Mutating a minibinder against a uL30-like ribosomal protein

The target was the large ribosomal subunit protein uL30-like ferredoxin-like fold domain-containing protein from Euteleostomi, possibly just one domain of it.

Target sequence: MYRTEIRMARMPRKAGNFYVPAEPKLAFVIRIRGISGVSPEVRKVLQLLCLCQIFNGTFVKLNKASVNTLRTAESYITWGNPNLKSVKELIYKRGYGKINKQIALTDNALIVPSLGKYGIICMEDLIHEIYTIGKCFKEANNFLWPFKLSIFTKR

Starting binder sequence: DDDEEIVSLVHNILVEMVIRMADLSDYIDPEKAEKLIREFAKKAHNFIEALRSGDDEGAKRALRELLEVLRQALDLIEDALKRREERQ

Computed backbone of the complex, before any changes:
Amino acid sequence: MYRTEIRMARMPRKAGNFYVPAEPKLAFVIRIRGISGVSPEVRKVLQLLCLCQIFNGTFVKLNKASVNTLRTAESYITWGNPNLKSVKELIYKRGYGKINKQIALTDNALIVPSLGKYGIICMEDLIHEIYTIGKCFKEANNFLWPFKLSIFTKR
Amino acid sequence: DDDEEIVSLVHNILVEMVIRMADLSDYIDPEKAEKLIREFAKKAHNFIEALRSGDDEGAKRALRELLEVLRQALDLIEDALKRREERQ
């Protein structure tokens, strides 16, 4: 019912708005429920997103396939389009890199060895690549360790 | 569609709420913040389910509960922002 009505209601938009190129949207996905009788399909999605703990978060490029994947685990996650301020704060304050281990991104020099070949040499380059879904989004996003947003377990 | 736009809005609010509270973690009671996030997520799930199933009365009730939790969360965030500004 609901999905069918959406598709019908969007036909006028297809005639008018669909010819404007749609850019992929950036999403930030947060795990909000722990494991409680999790189906194999949902567990697979959470593993794919590297959301191993409640209140872990990761960036995802939204397209038809990834939205379907997120909908599979919708009762365990939330996702939204973060603004630039949120992306900056996440990366500056809670950003960790995959540099053989989890290392806080406190220095631009930590970025260059892994991402310098993609033209990403500083924190601002990393933020820009993530926010704008640049050519090297996948490489930049893979470099980032999943964000730990737990207010509780900061200690 | 209006329903899916509403669902997207609810998702966006929750994501921003979590990010804001995490950013302000030094100025927020962590147990209270986590409780509000969990309550908002639960009320949001109930609202989305009612909205998608066409249960108008359930959706209205769930929305009122969701907005109440949102108000409490925004108060917590506003207080935290005030404390951070006063410290600076």

All structures and binding changes here were computed predictions for each variant, not measurements.

1. D3N with S53D had no appreciable effect on predicted binding. Neither position, in the binder's first and second helices respectively, held a steady contact with the target before or after mutation. The starting design remained the parent.

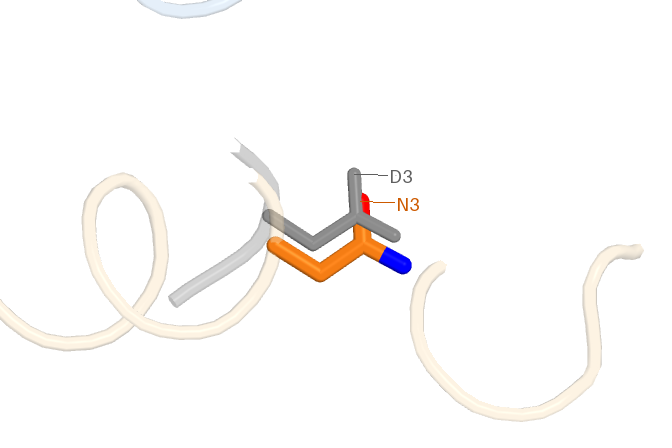
D3N, with the old binder overlaid on the new pose and no target residue near enough to draw; close-ups show old side chains in gray, new ones in orange and target residues in blue. In every panel, a dashed line is a polar contact in that particular model; the description keeps to bonds found in a majority of the models.

2. Bearing M21I and R52G, the binder was predicted to bind far less strongly. I21 packed against target I151, but glycine in helix 2 gave up R52's salt bridge to target E74. The pose shifted, and helix 1 lost E4's salt bridge to target R71 and H11's hydrogen bonds to target E74 and T78. Disruption of this polar cluster probably outweighed the added packing.

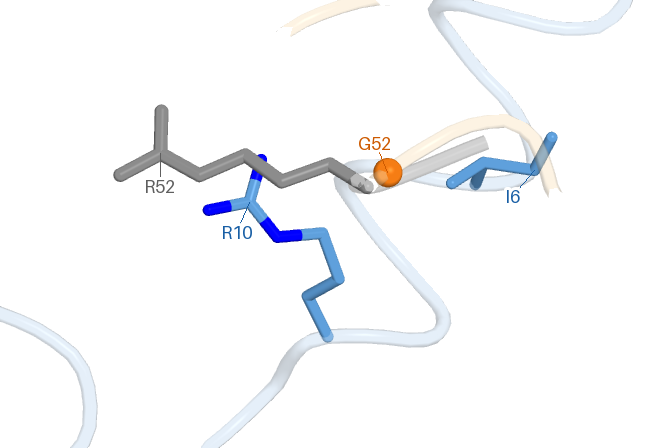
R52G near target I6 and R10, with the old binder overlaid on the new pose.

3. The variant with A22V and D23E outperformed the parent in the prediction. At the end of helix 1, valine kept alanine's packing on target L149 and packed against target R94, where alanine had made a backbone hydrogen bond. E23 lay against target E89 despite their like charges, and the salt bridge to target K93 disappeared. Fuller nonpolar packing may explain the gain, though neither mutation was isolated. Both were carried forward.

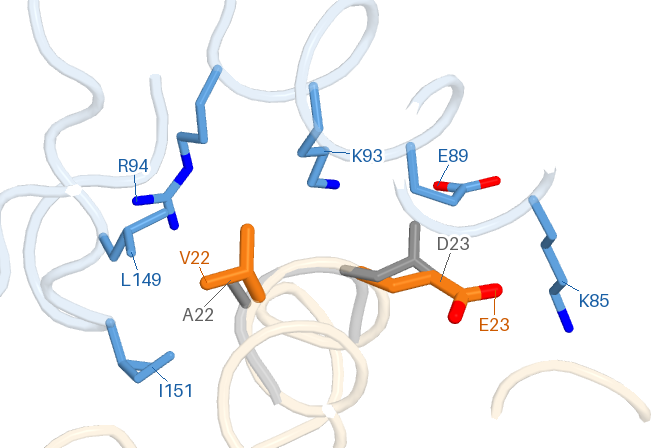
A22V and D23E among target K85, E89, K93, R94, L149 and I151, with the old binder overlaid on the new pose.

4. With S25G, R38F and E78R, the predicted strength of binding stayed about the same. F38 in helix 2 extended arginine's contact with target F55 to I32 and I54, but binder L14 and A41 came off target I32, so packing seemed to be traded rather than added. G25 gave up only glancing contacts, and position 78 stayed clear of the target. The parent was kept.

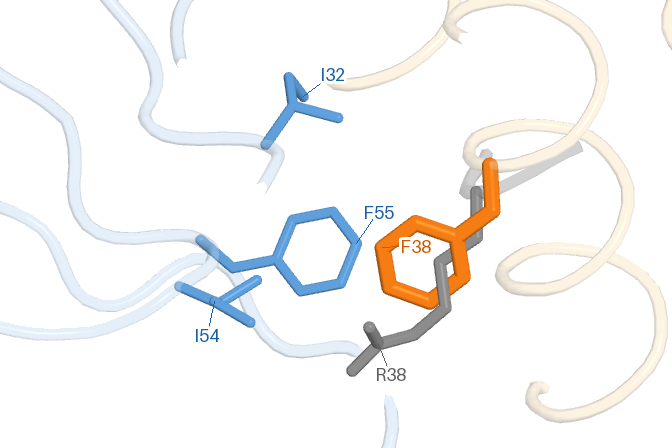
R38F beside target I32, I54 and F55.

5. V18M, S25E and E34R together improved predicted binding. In helix 1, the longer methionine kept target I30 and exchanged L149 for the rings of F55 and F152. In the following loop, E25 turned serine's marginal contacts into a salt bridge with target R94 and packing on I151. R34 retained only target F152, losing glutamate's other packing and its hydrogen bonds to S150 and I151. The contacts thus pointed toward M18 and E25, but all three mutations entered the parent.

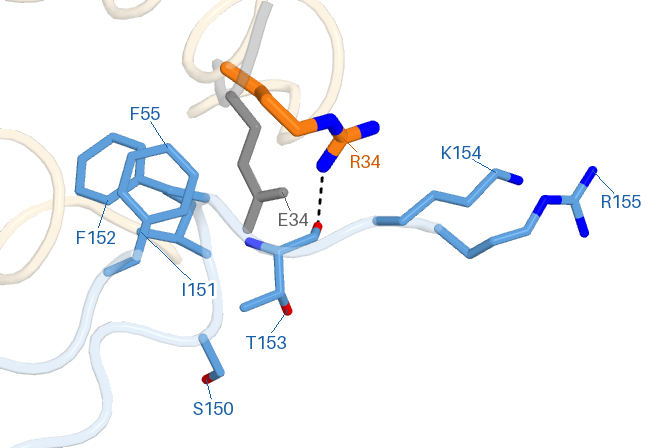
E34R near target F55 and the stretch from S150 to R155.

6. Carrying I19L and V37 in place of I37 (I37V), the binder was expected to bind more strongly. L19 in helix 1 stayed on target L90 and swapped polar S86 for aromatic F28, plausibly a better partner for an aliphatic side chain. V37 packed on target F152 as isoleucine had, and binder R34 picked up target F55. This variant became the parent.

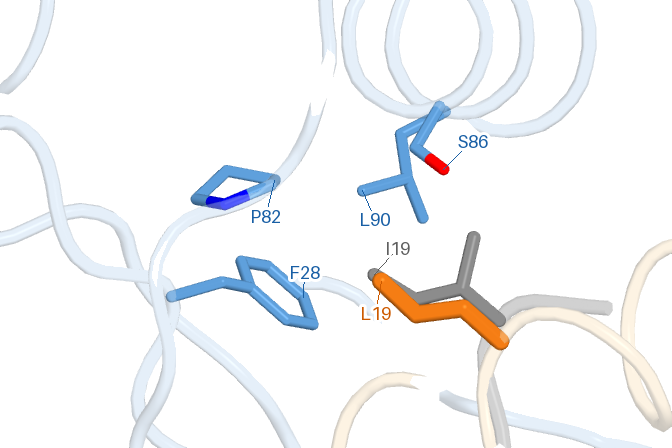
I19L among target F28, P82, S86 and L90.

7. The N12D, E16D and E25R variant fell far short of the parent in predicted binding, and its pose shifted. D12 moved from target G80 and N81 to N83, while D16 lost the salt bridge to target R10 and sat near acidic E89. R25 replaced the salt bridge to target R94 with a positive charge close to both R94 and R155. Mismatched charges were a likely cause.

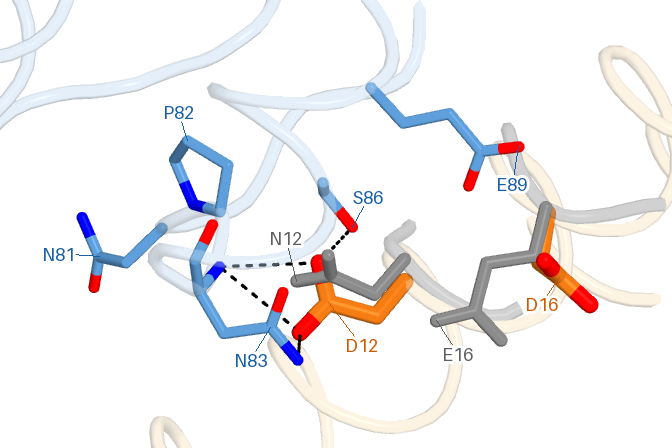
N12D and E16D near target N81, P82, N83, S86 and E89, with the old binder overlaid on the new pose.

8. For the E4R, L9A and H11N variant, predicted binding declined. All three mutations lay in helix 1. R4 faced target R71 with a like charge instead of a salt bridge, and alanine lost leucine's packing on target I6, R7 and R10. N11 still hydrogen-bonded to target T78 but lacked histidine's bond to E74 and its ring packing on E74, T78 and W79. Any of these could have contributed.

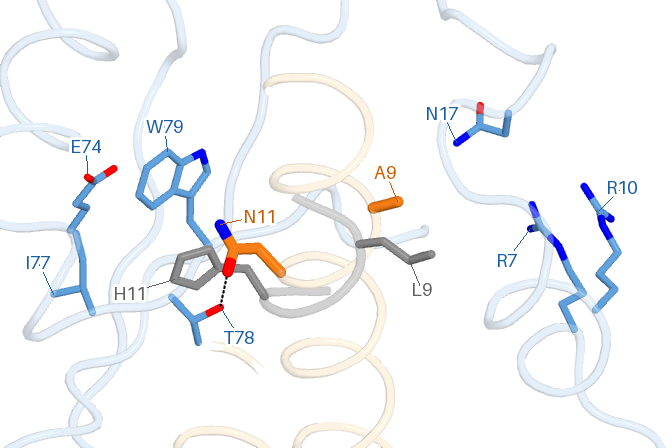
H11N and L9A with target R7, R10, N17, E74, I77, T78 and W79.

9. V10F with R52Q weakened predicted binding. Valine had only grazed target I6, and phenylalanine found no steady partner. Neutral glutamine could not replace R52's salt bridge to target E74; the pose shifted, and binder H11 lost its packing on that glutamate. As in variant 2, removing R52 coincided with a loosening around H11.

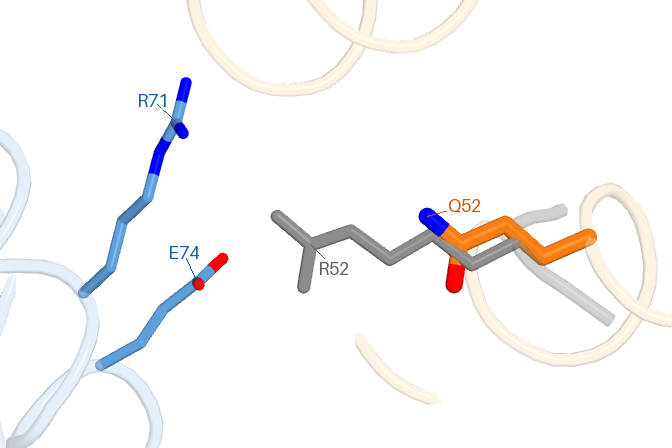
R52Q beside target R71 and E74.

10. With V10I, V22N and E23A, the binder was predicted to bind much less strongly. I10 made no steady contact. N22 still packed on target R94 and L149 but traded a hydrogen bond with R94 for one to the L149 backbone, while A23 lost the salt bridge that E23 made to target K85 in this parent. The pose shifted, separating binder E4 from target R71 and binder H11 from target E74. The end of helix 1 may therefore help position the whole helix.

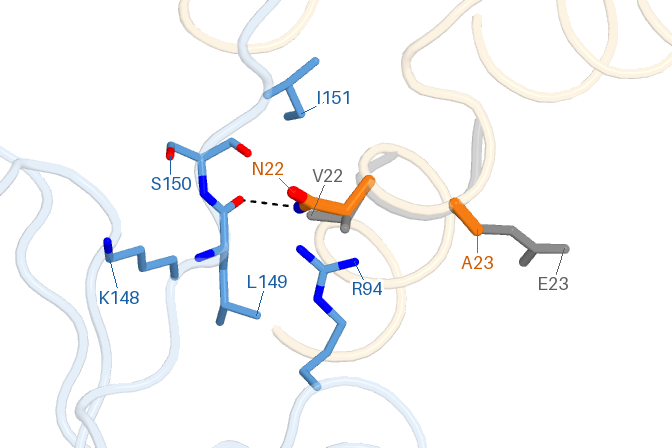
V22N and E23A near target R94 and K148 to I151, with the old binder overlaid on the new pose.

11. The E4K and E25Y variant underperformed the parent in the prediction. K4 lost the salt bridge to target R71. Y25 kept the packing on target I151 but neither the salt bridge to R94 nor the hydrogen bond to S150. Two acids facing arginines had gone at once, so their shares could not be separated.

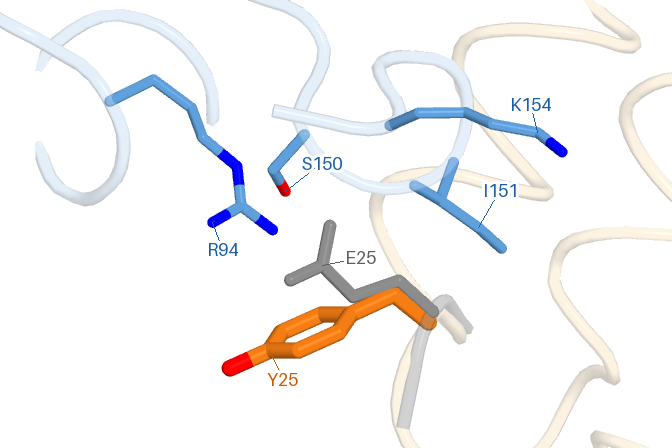
E25Y with target R94, S150, I151 and K154.

12. For E25N with R38Y, the expected strength of binding dropped. Shorter and uncharged, N25 lost target R94 and S150 and hardly reached I151. Y38 packed on target F55, which arginine had only brushed. Since an aromatic residue at 38 had been tolerated in variant 4, losing E25 was the likelier cause.

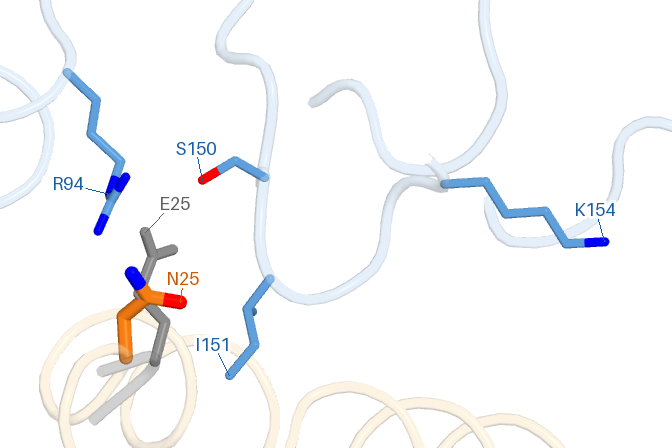
E25N with target R94, S150, I151 and K154.

13. H45M and R52V, both in helix 2, reduced predicted binding. Methionine only skimmed target S75, as histidine had. V52 lost the salt bridge to target E74, and binder E4 and H11 again lost contacts with target R71 and E74, respectively. All three R52 replacements had accompanied a decline, suggesting that its bridge mattered more than repulsion from nearby target R71, although none was tested alone.

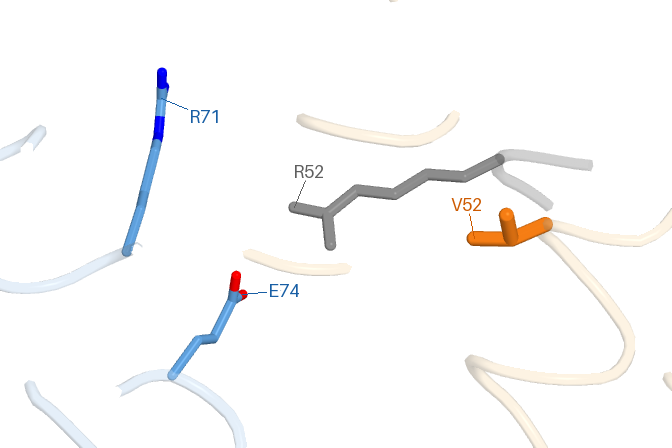
R52V beside target R71 and E74.

14. Bearing E4D, R38N and L63Y, the binder bound with essentially unchanged predicted strength. D4 preserved the salt bridge to target R71, unlike arginine or lysine, suggesting that charge counted more than length there. N38 remained marginal at target F55. In helix 3, Y63 kept leucine's packing on target Y2 and I6 and added target E5, without evident benefit. None was carried forward.

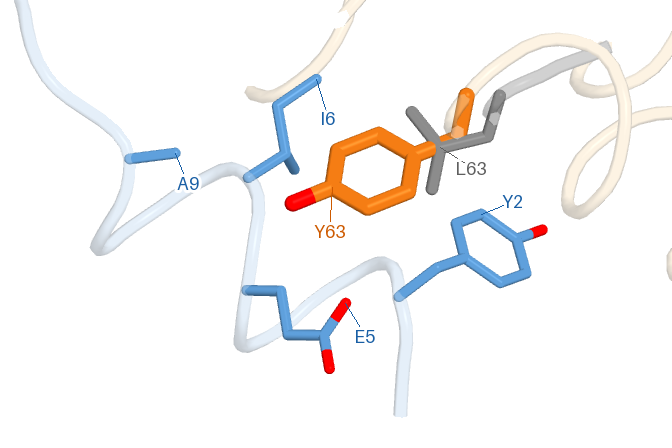
L63Y against target Y2, E5, I6 and A9.

15. The E5Y, A33M and H45S variant did far worse than the parent in the prediction. Y5 lost the salt bridge to target R7, and S45 lost a faint contact with target S75. M33 in helix 2 touched target I151 and F152 as alanine had, but binder I28 and P30 came away from I151. Methionine may have crowded this junction, compounding the lost charge pair.

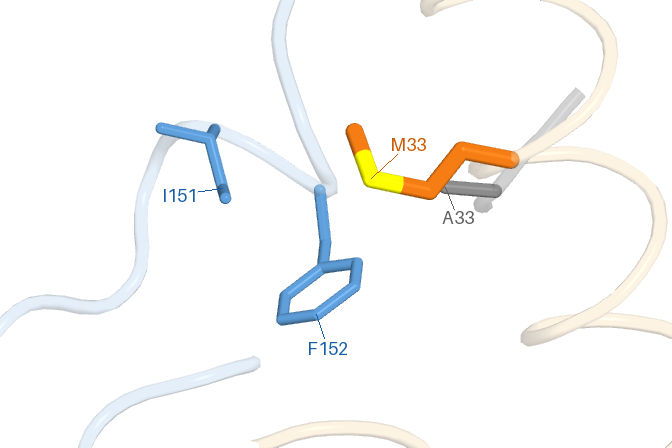
A33M against target I151 and F152.

16. With L14F, E16D and A41G, predicted binding held roughly steady. F14 in helix 1 added target I32 to its packing on T78, and G41, like alanine, only grazed target I32. D16 lost the salt bridge to target R10, so either that bridge was dispensable or new packing compensated. E16D alone therefore seemed unlikely to explain variant 7. The parent was retained.

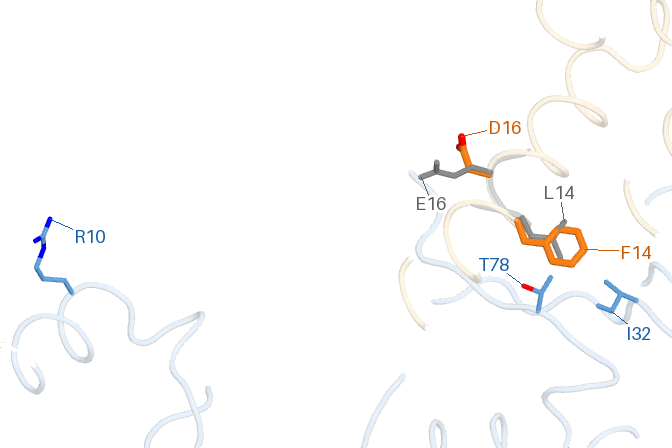
L14F and E16D with target R10, I32 and T78.

17. F47L with L67I weakened predicted binding. F47 in helix 2 had packed on target Y2 and I6, and the smaller leucine reached neither. Position 67 in helix 3 had no steady target contact either way, making the lost ring the more probable cause, though an effect on the binder's own packing was possible.

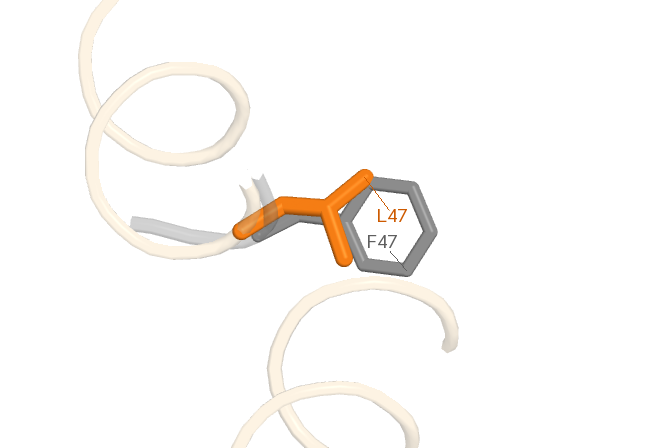
F47L, with the old binder overlaid on the new pose and no target residue near enough to draw.

18. With P30E and L51N at opposite ends of helix 2, the binder was expected to bind less strongly. E30 kept target I151 but lost proline's packing on K154, while binder I28 and A33 also lost contacts with target I151. Polar N51 gave up leucine's packing on target Y2. Both sites appeared to prefer nonpolar side chains.

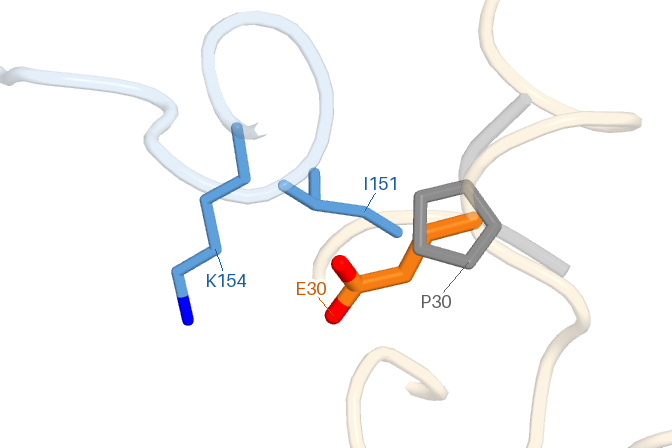
P30E beside target I151 and K154.

The best design was variant 6, which carried V18M, I19L, A22V, D23E, S25E, E34R and I37V. It was predicted to bind far better than the starting design, with a confidently modelled interface.

Final binder sequence: DDDEEIVSLVHNILVEMMLRMVELEDYIDPEKARKLVREFAKKAHNFIEALRSGDDEGAKRALRELLEVLRQALDLIEDALKRREERQ

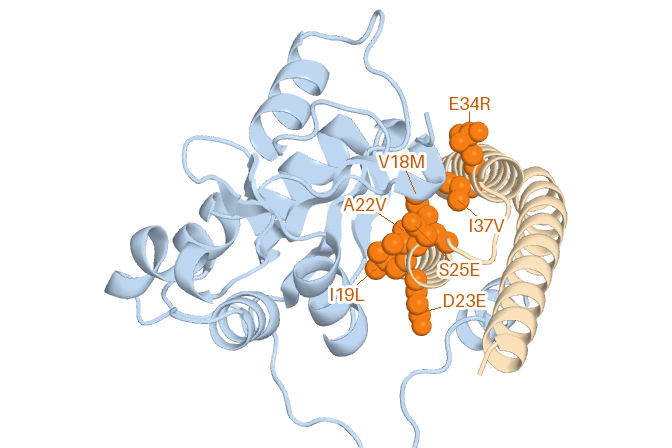
The final complex, with the target in pale blue, the binder in pale orange and side chains that differ from the start as orange spheres.

The predictions favored a nonpolar center on helix 1: binder M18 reaching target I30, I32, F55 and F152, L19 on target F28 and L90, and V22 on target R94 and L149. They also favored compact P30 and A33 against target I151, and F47 and L51 against the target's N-terminal helix around Y2.

Around this packing, the predictions favored acids at binder positions 4 and 25, facing target R71 and R94, and less certainly at 5 and 23, facing target R7 and K85. Target E74 was best served by binder R52 together with H11, which also engaged target T78 and W79. The changes to avoid were removing or reversing these charges, adding bulk at 33, shrinking 9 or 47, and placing polar side chains at 22, 30 or 51, while extra packing at 14, 38 or 63 brought no net predicted gain. Because every variant combined mutations, these preferences remain inferences.